Designing a minibinder against a Halobacillus DUF664 protein

The target is a DUF664 domain-containing protein from Halobacillus, possibly just one domain of it.

Target sequence: MALIFYEVESEKAFTSKIGELVWMMNHVRSVTVEEVRYLTVEALDQREDGGNSIGALLLHTAAIEYVHQVISFEHRDLNEKEAEQWGAALTLGEDAAEAIHSRPASFYIKQLEDVRSGTLERLKEKGDEWLFEQRTWPNGLVHNPYYLWFHVMEDEINHRGQIRALVRKSKSMN

Starting binder, 74 residues: SLEELENFLKAFEKQLKAFKKFLKAKRKGGSDEAAAEAFKEFKKPSSGIGFALFLVFYDDILAIYRRLKRAQQQ

In silico complex, binder last:
Amino acid sequence: MALIFYEVESEKAFTSKIGELVWMMNHVRSVTVEEVRYLTVEALDQREDGGNSIGALLLHTAAIEYVHQVISFEHRDLNEKEAEQWGAALTLGEDAAEAIHSRPASFYIKQLEDVRSGTLERLKEKGDEWLFEQRTWPNGLVHNPYYLWFHVMEDEINHRGQIRALVRKSKSMN
Amino acid sequence: SLEELENFLKAFEKQLKAFKKFLKAKRKGGSDEAAAEAFKEFKKPSSGIGFALFLVFYDDILAIYRRLKRAQQQ
């Protein structure tokens, strides 16, 4: 059993609200990693017809976080190189099935860790006021970085539920 | 409105098709020229909103559209 505190607190390297956000993101991530840490390549590759594998969902989680770095820190869309690297994970489906398979859990966990390290380095440079910077989508809708980074956690939690369902189905078939 | 959501979804699906052509061109070890052409077509501003933002929220928008469509048909 992992030692996890259930009291939200601000991580020390960050300003107050950013540090609380980081705490929550790291907590969500630790639960995700524990769900998949000991899965075999076969379990990570399993998918139902028309569904996504656990491996694809894990790389998707990393890709979504990376996209939010580009949007929130750099105020731009993906360039061609980034689209090549993350595109299949972002779109999921058959493109992901063809591109994402035959990798151990350590591969996916490292992808998640590497992207998170970049996120944390960028967040260390920001103060809490950055979370509330008003941004406008091209269509006029308003948002801020706080919403964007909440959504990263929201997406991961949603896919963790899908991963758990796949794990349960794998066990019931064995 | 329902019409606005339909137009948005159509524009995004067109952009997504271009993106998938790009992925296939890169995956097969295919022509860098074909991949660049597909990426150029994908980057054309057809909806006025960035692809990355659309991709992140596409499922939410689709869910709203389906709810409204069901309500209209009753």

The target's site includes an acidic stretch from Asp77 to Glu98 and an aromatic patch around Trp137 and Tyr147. The binder meets it with three helices and their loops. All structures and outcomes here are computed, so each statement about binding is a prediction, not a measurement. Each mutant is made from, and compared with, the best design so far, called the template.

1. What does changing phenylalanine 39 to tryptophan do in the binder's second helix? Result: predicted affinity is higher, and this becomes the template. Both rings lie against target Asn79, Glu80 and Ala83, but the larger indole may cover them better.

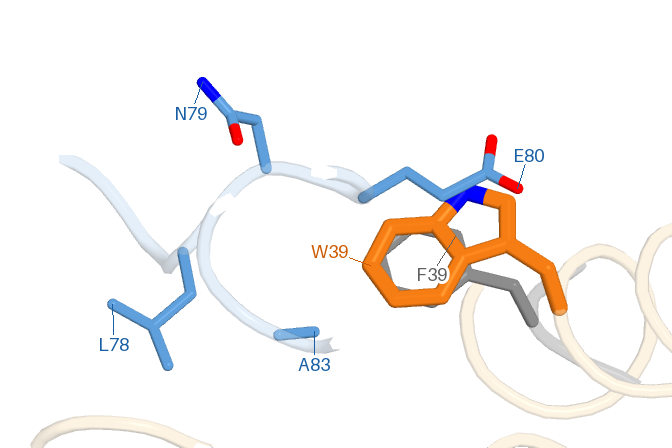
Phenylalanine 39 (gray) to tryptophan (orange), with target Leu78, Asn79, Glu80 and Ala83 (blue). Only one of the repeated predictions is pictured each time, with dashes for its possible hydrogen bonds; the discussion ignores those that don't recur across predictions.

2. How does aspartate 60 to valine fare in the third helix? Result: it scores far below the template. Asp60 only grazes target Tyr147 and His151, yet the mutant cannot be placed reliably. These neighbors may prefer a polar partner.

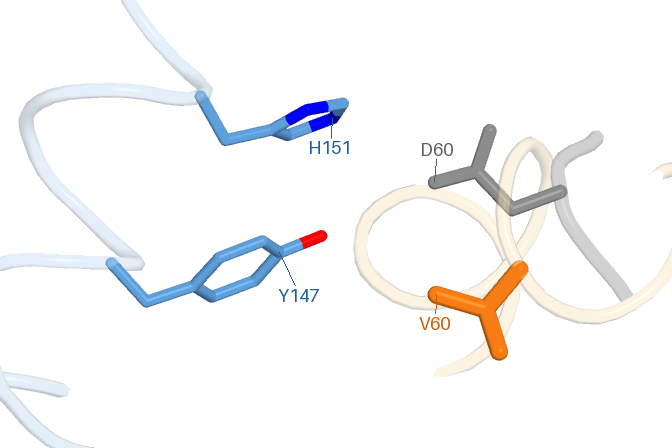
Aspartate 60 to valine, with target Tyr147 and His151.

3. What about phenylalanine 54 to isoleucine, in the same helix? Result: predicted affinity is about the same, and the template stays. Neither side chain touches the target consistently.

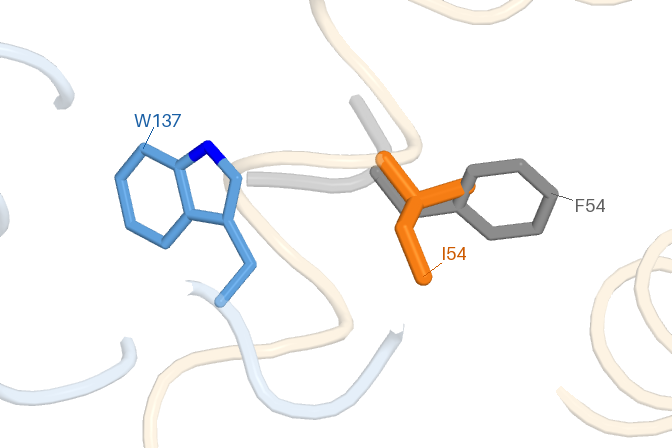
Phenylalanine 54 to isoleucine, with target Trp137.

4. What follows from phenylalanine 19 to methionine in the first helix? Result: the modelled interface improves, and the mutation is kept. Phe19 touches target Ala83, Gly87 and Thr91, while Met19 retains only Ala83. Elsewhere, Leu16 reaches target Thr91, Phe57 meets target His143, and Asp60 hydrogen-bonds to target Tyr147. The flexible side chain may let the binder settle differently.

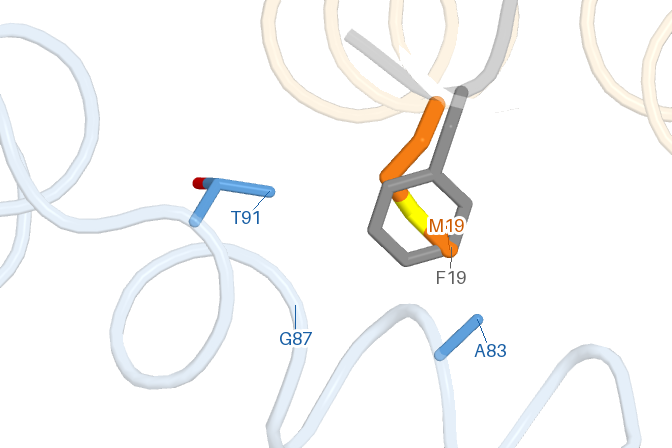
Phenylalanine 19 to methionine, with target Ala83, Gly87 and Thr91.

5. How does tryptophan 39 to arginine compare? Result: predicted affinity is far lower. Arg39 forms a salt bridge with target Glu80 but gives up target Asn79 and Ala83, and Lys26 loses its bridge to target Glu84. Broad packing seems to matter more here than charge pairing.

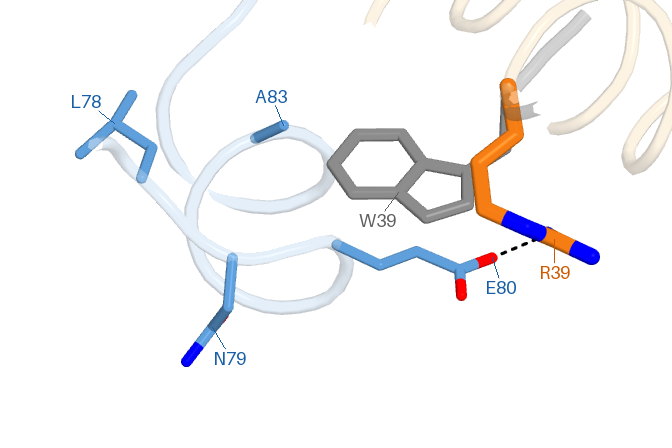
Tryptophan 39 to arginine, with target Asn79, Glu80 and Ala83.

6. What happens with isoleucine 49 to valine, valine 56 to glycine and aspartate 60 to proline? Result: the modelled interface deteriorates sharply, leaving no dependable binding geometry. In the template, loop residue Ile49 touches target Pro138 and Asn139, Val56 meets target His68, and Asp60 bonds to target Tyr147. Glycine and proline could both destabilize the third helix.

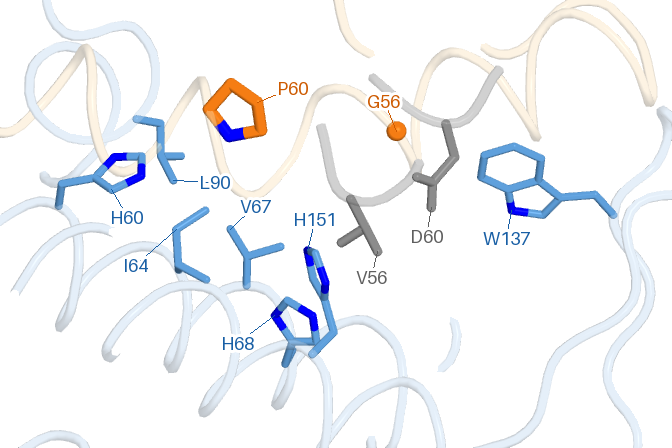
Valine 56 to glycine and aspartate 60 to proline, overlaid on the template's pose, with target His68, Trp137 and His151.

7. What does phenylalanine 54 to threonine do? Result: it is predicted to diminish binding greatly, and the mutant's placement is uncertain. Phe54 merely brushes target Trp137, so the contacts do not explain the drop.

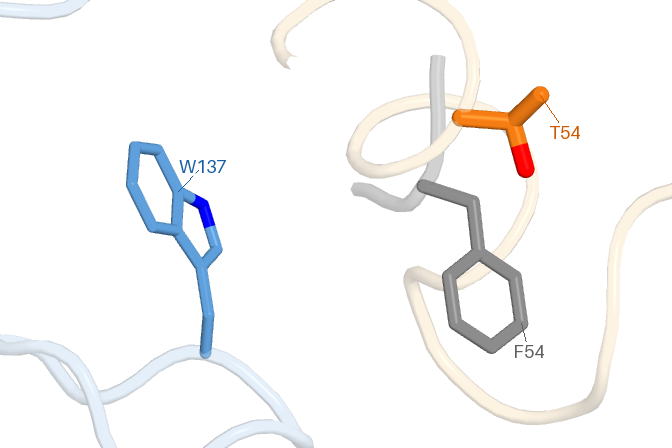
Phenylalanine 54 to threonine, with target Trp137.

8. How do lysine 20 to methionine, phenylalanine 51 to leucine and leucine 55 to alanine combine? Result: the mutant scores far below the template and finds no convincing fit. Beforehand, Lys20 skims target Asp95, the Phe51 backbone bonds to target Asp77, and Leu55 rests on target Leu90. Shrinking two hydrophobic side chains may undermine the third helix's packing.

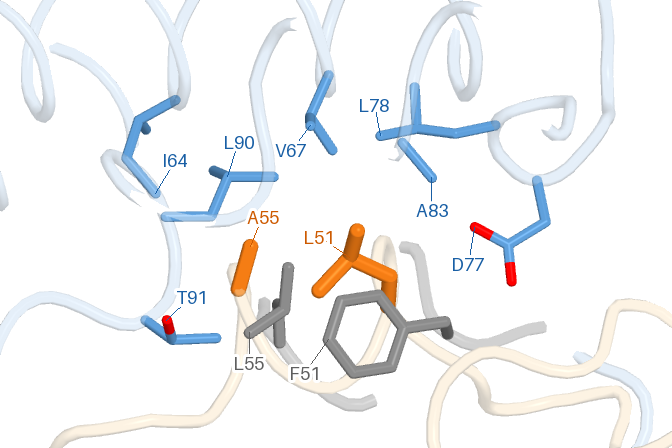
Phenylalanine 51 to leucine and leucine 55 to alanine, with target Asp77, Leu78 and Leu90.

9. What about leucine 53 to asparagine, early in the third helix? Result: predicted affinity is essentially unchanged, and leucine stays. Asn53 keeps target Trp137 but loses target Ile71. New contacts, including Phe51 against target Leu78, may compensate.

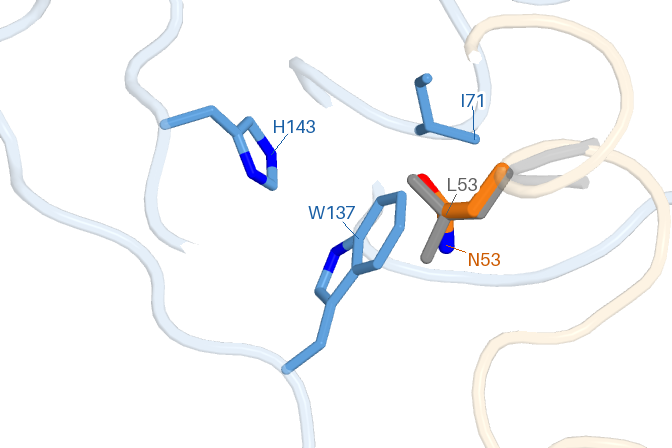
Leucine 53 to asparagine, with target Ile71, Trp137 and His143.

10. What comes of phenylalanine 8 to isoleucine, isoleucine 49 to serine and glycine 50 to asparagine? Result: together they are predicted to boost binding, and all carry forward. Position 8, in the first helix, shifts from target Trp137 to Asn139. In the loop, Ser49 largely releases target Pro138 and Asn139, while Asn50 settles against target Asp77, which glycine hardly reaches. Phe54 also gains packing against target Trp137. No single mutation can be credited.

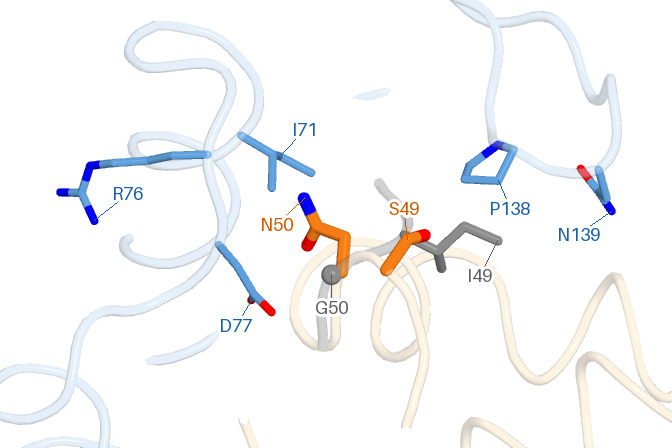
Isoleucine 49 to serine and glycine 50 to asparagine, with target Asp77, Pro138 and Asn139.

11. How do methionine 19 to phenylalanine, lysine 24 to arginine and phenylalanine 57 to leucine fare? Result: predicted affinity is lower. Phe19 regains target Gly87 and Thr91, and Arg24 adds a salt bridge to target Asp95. However, Phe57 spans target Trp137, Leu141, His143, Tyr147 and Leu148, whereas leucine holds only Tyr147. That loss and the reversal at 19 may both contribute.

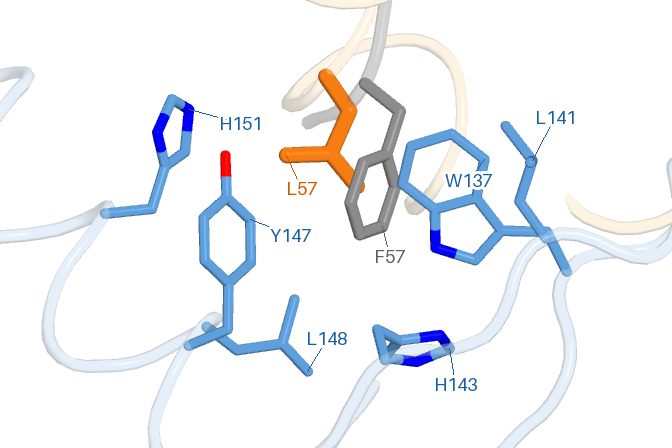
Phenylalanine 57 to leucine, with target Trp137, Leu141, His143, Tyr147 and Leu148.

12. What about lysine 24 to arginine, phenylalanine 54 to threonine and aspartate 60 to glutamate? Result: the mutant scores above the template and replaces it. Unlike lysine, Arg24 pairs with target Asp95. Thr54 still touches target Trp137, and Glu60 preserves the hydrogen bond to target Tyr147, despite approaching the target's like-charged Glu154. Threonine alone scores far lower in mutant 7, so its effect apparently depends on the surrounding sequence.

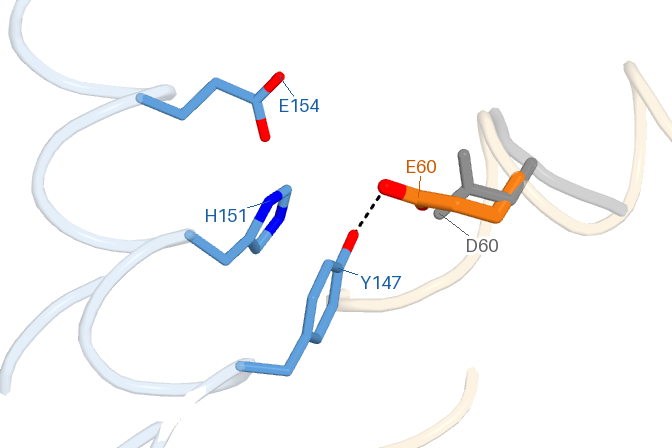
Aspartate 60 to glutamate, with target Tyr147, His151 and Glu154.

13. What follows from lysine 40 to asparagine, phenylalanine 57 to leucine and alanine 71 to glutamate? Result: the set is expected to hurt binding badly. Binder positions 40 and 71 make no lasting target contact before or after. Leu57 keeps target Trp137 but loses His143, Tyr147 and Leu148, probably part of the cost.

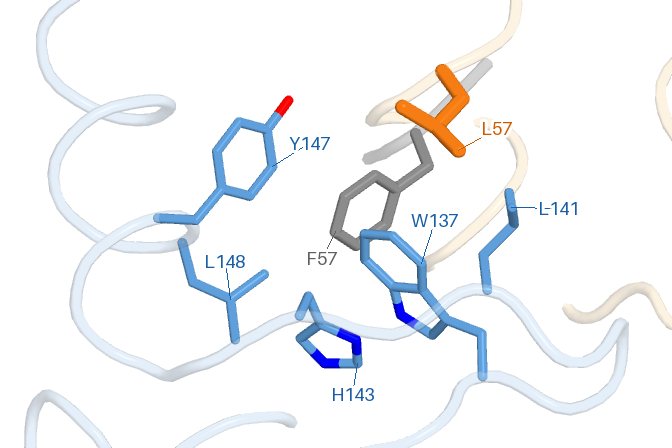
Phenylalanine 57 to leucine, with target Trp137, His143, Tyr147 and Leu148.

14. How does alanine 52 to tyrosine compare, near the third helix's start? Result: predicted affinity is much lower. Tyr52 reaches target Val67, Asp77, Leu78 and Leu90, but alanine's backbone hydrogen bond to target Asp77 disappears. The bulky ring may push the helix out of position.

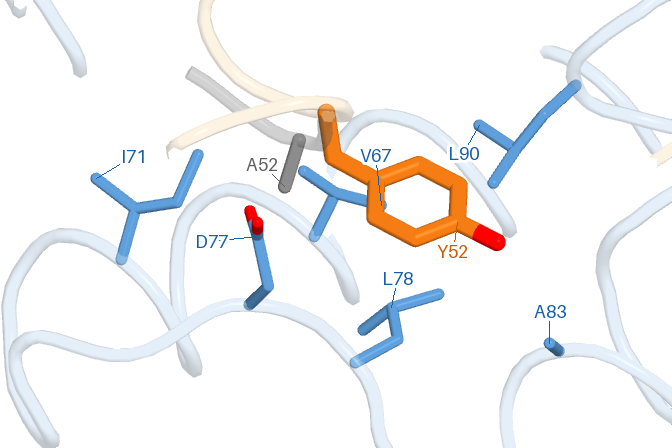
Alanine 52 to tyrosine, with target Val67, Asp77, Leu78 and Leu90.

15. What does phenylalanine 57 to leucine do alone? Result: the modelled interface deteriorates. Leucine retains target Trp137 and Tyr147 but misses His143 and Leu148, suggesting that this patch needs the ring's breadth.

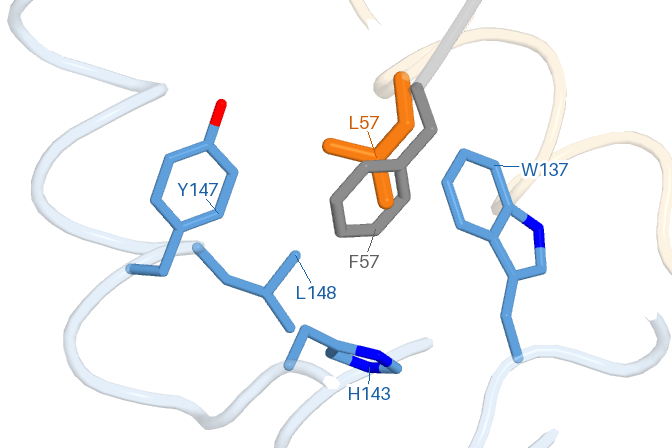
Phenylalanine 57 to leucine, with target Trp137, His143, Tyr147 and Leu148.

16. What happens with lysine 40 to asparagine, phenylalanine 42 to histidine and leucine 55 to methionine? Result: the mutant scores far below the template. Position 40 stays off the interface, His42 just reaches target Asp77, and Met55 keeps target Leu90. Thr54, Val56 and Phe57 each lose some target packing, perhaps because the binder's helices shift.

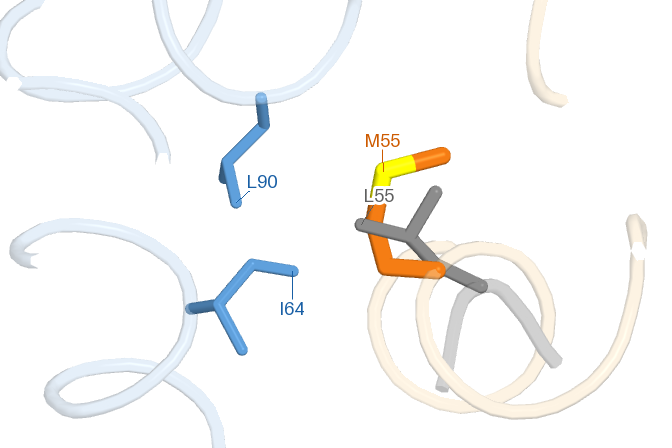
Leucine 55 to methionine, with target Ile64 and Leu90.

17. How do leucine 16 to lysine, phenylalanine 51 to histidine and phenylalanine 57 to methionine combine? Result: they are predicted to diminish binding sharply. His51 adds a hydrogen bond to target Asp77, but Lys16 nearly lets go of target Thr91, and Met57 retains only target Trp137. Lost hydrophobic packing plausibly outweighs the new bond.

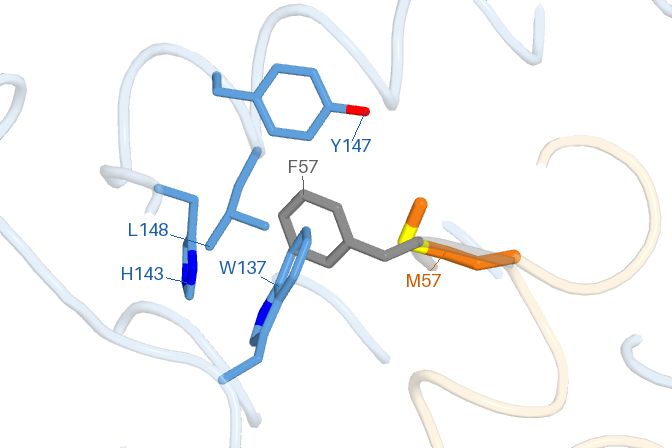
Phenylalanine 57 to methionine, with target Trp137, His143, Tyr147 and Leu148.

18. What about threonine 54 to isoleucine? Result: predicted affinity holds about level, and threonine stays. Both branched side chains lean on target Trp137, so the hydroxyl seems dispensable.

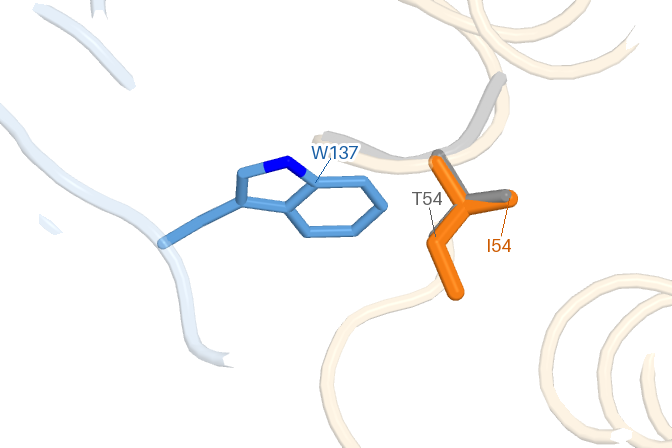
Threonine 54 to isoleucine, with target Trp137.

The best design is mutant 12, which scores far above the start and has a confidently modelled interface. It carries Ile8, Met19, Arg24, Trp39, Ser49, Asn50, Thr54 and Glu60.

Final sequence: SLEELENILKAFEKQLKAMKKFLRAKRKGGSDEAAAEAWKEFKKPSSGSNFALTLVFYDEILAIYRRLKRAQQQ

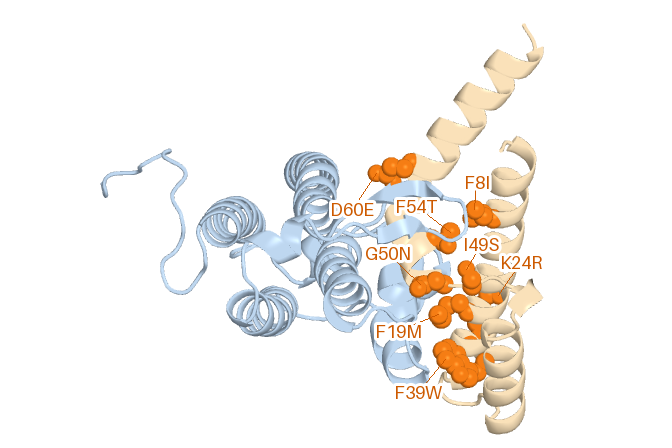
The final complex, with the target pale blue, the binder pale orange and side chains that differ from the start as orange spheres.

Along the target's acidic stretch, the predictions favor a broad tryptophan at binder position 39 and a flexible methionine at 19, both against target Ala83. Positive side chains at 24, 26 and 27 pair with the target's Glu84, Asp95 and Glu98 in the best design. A small residue at 52 suits the spot where the binder's backbone bonds to target Asp77.

Further along the third helix, they favor keeping hydrophobic Leu55 and Val56, although these are changed only in combinations. They also favor phenylalanine at 57 across the aromatic patch, and aspartate or glutamate at 60 to bond with target Tyr147. Position 54 depends on context. They argue against arginine at 39, a bulky ring at 52, leucine or methionine at 57, valine at 60 and, probably, helix breakers in the third helix.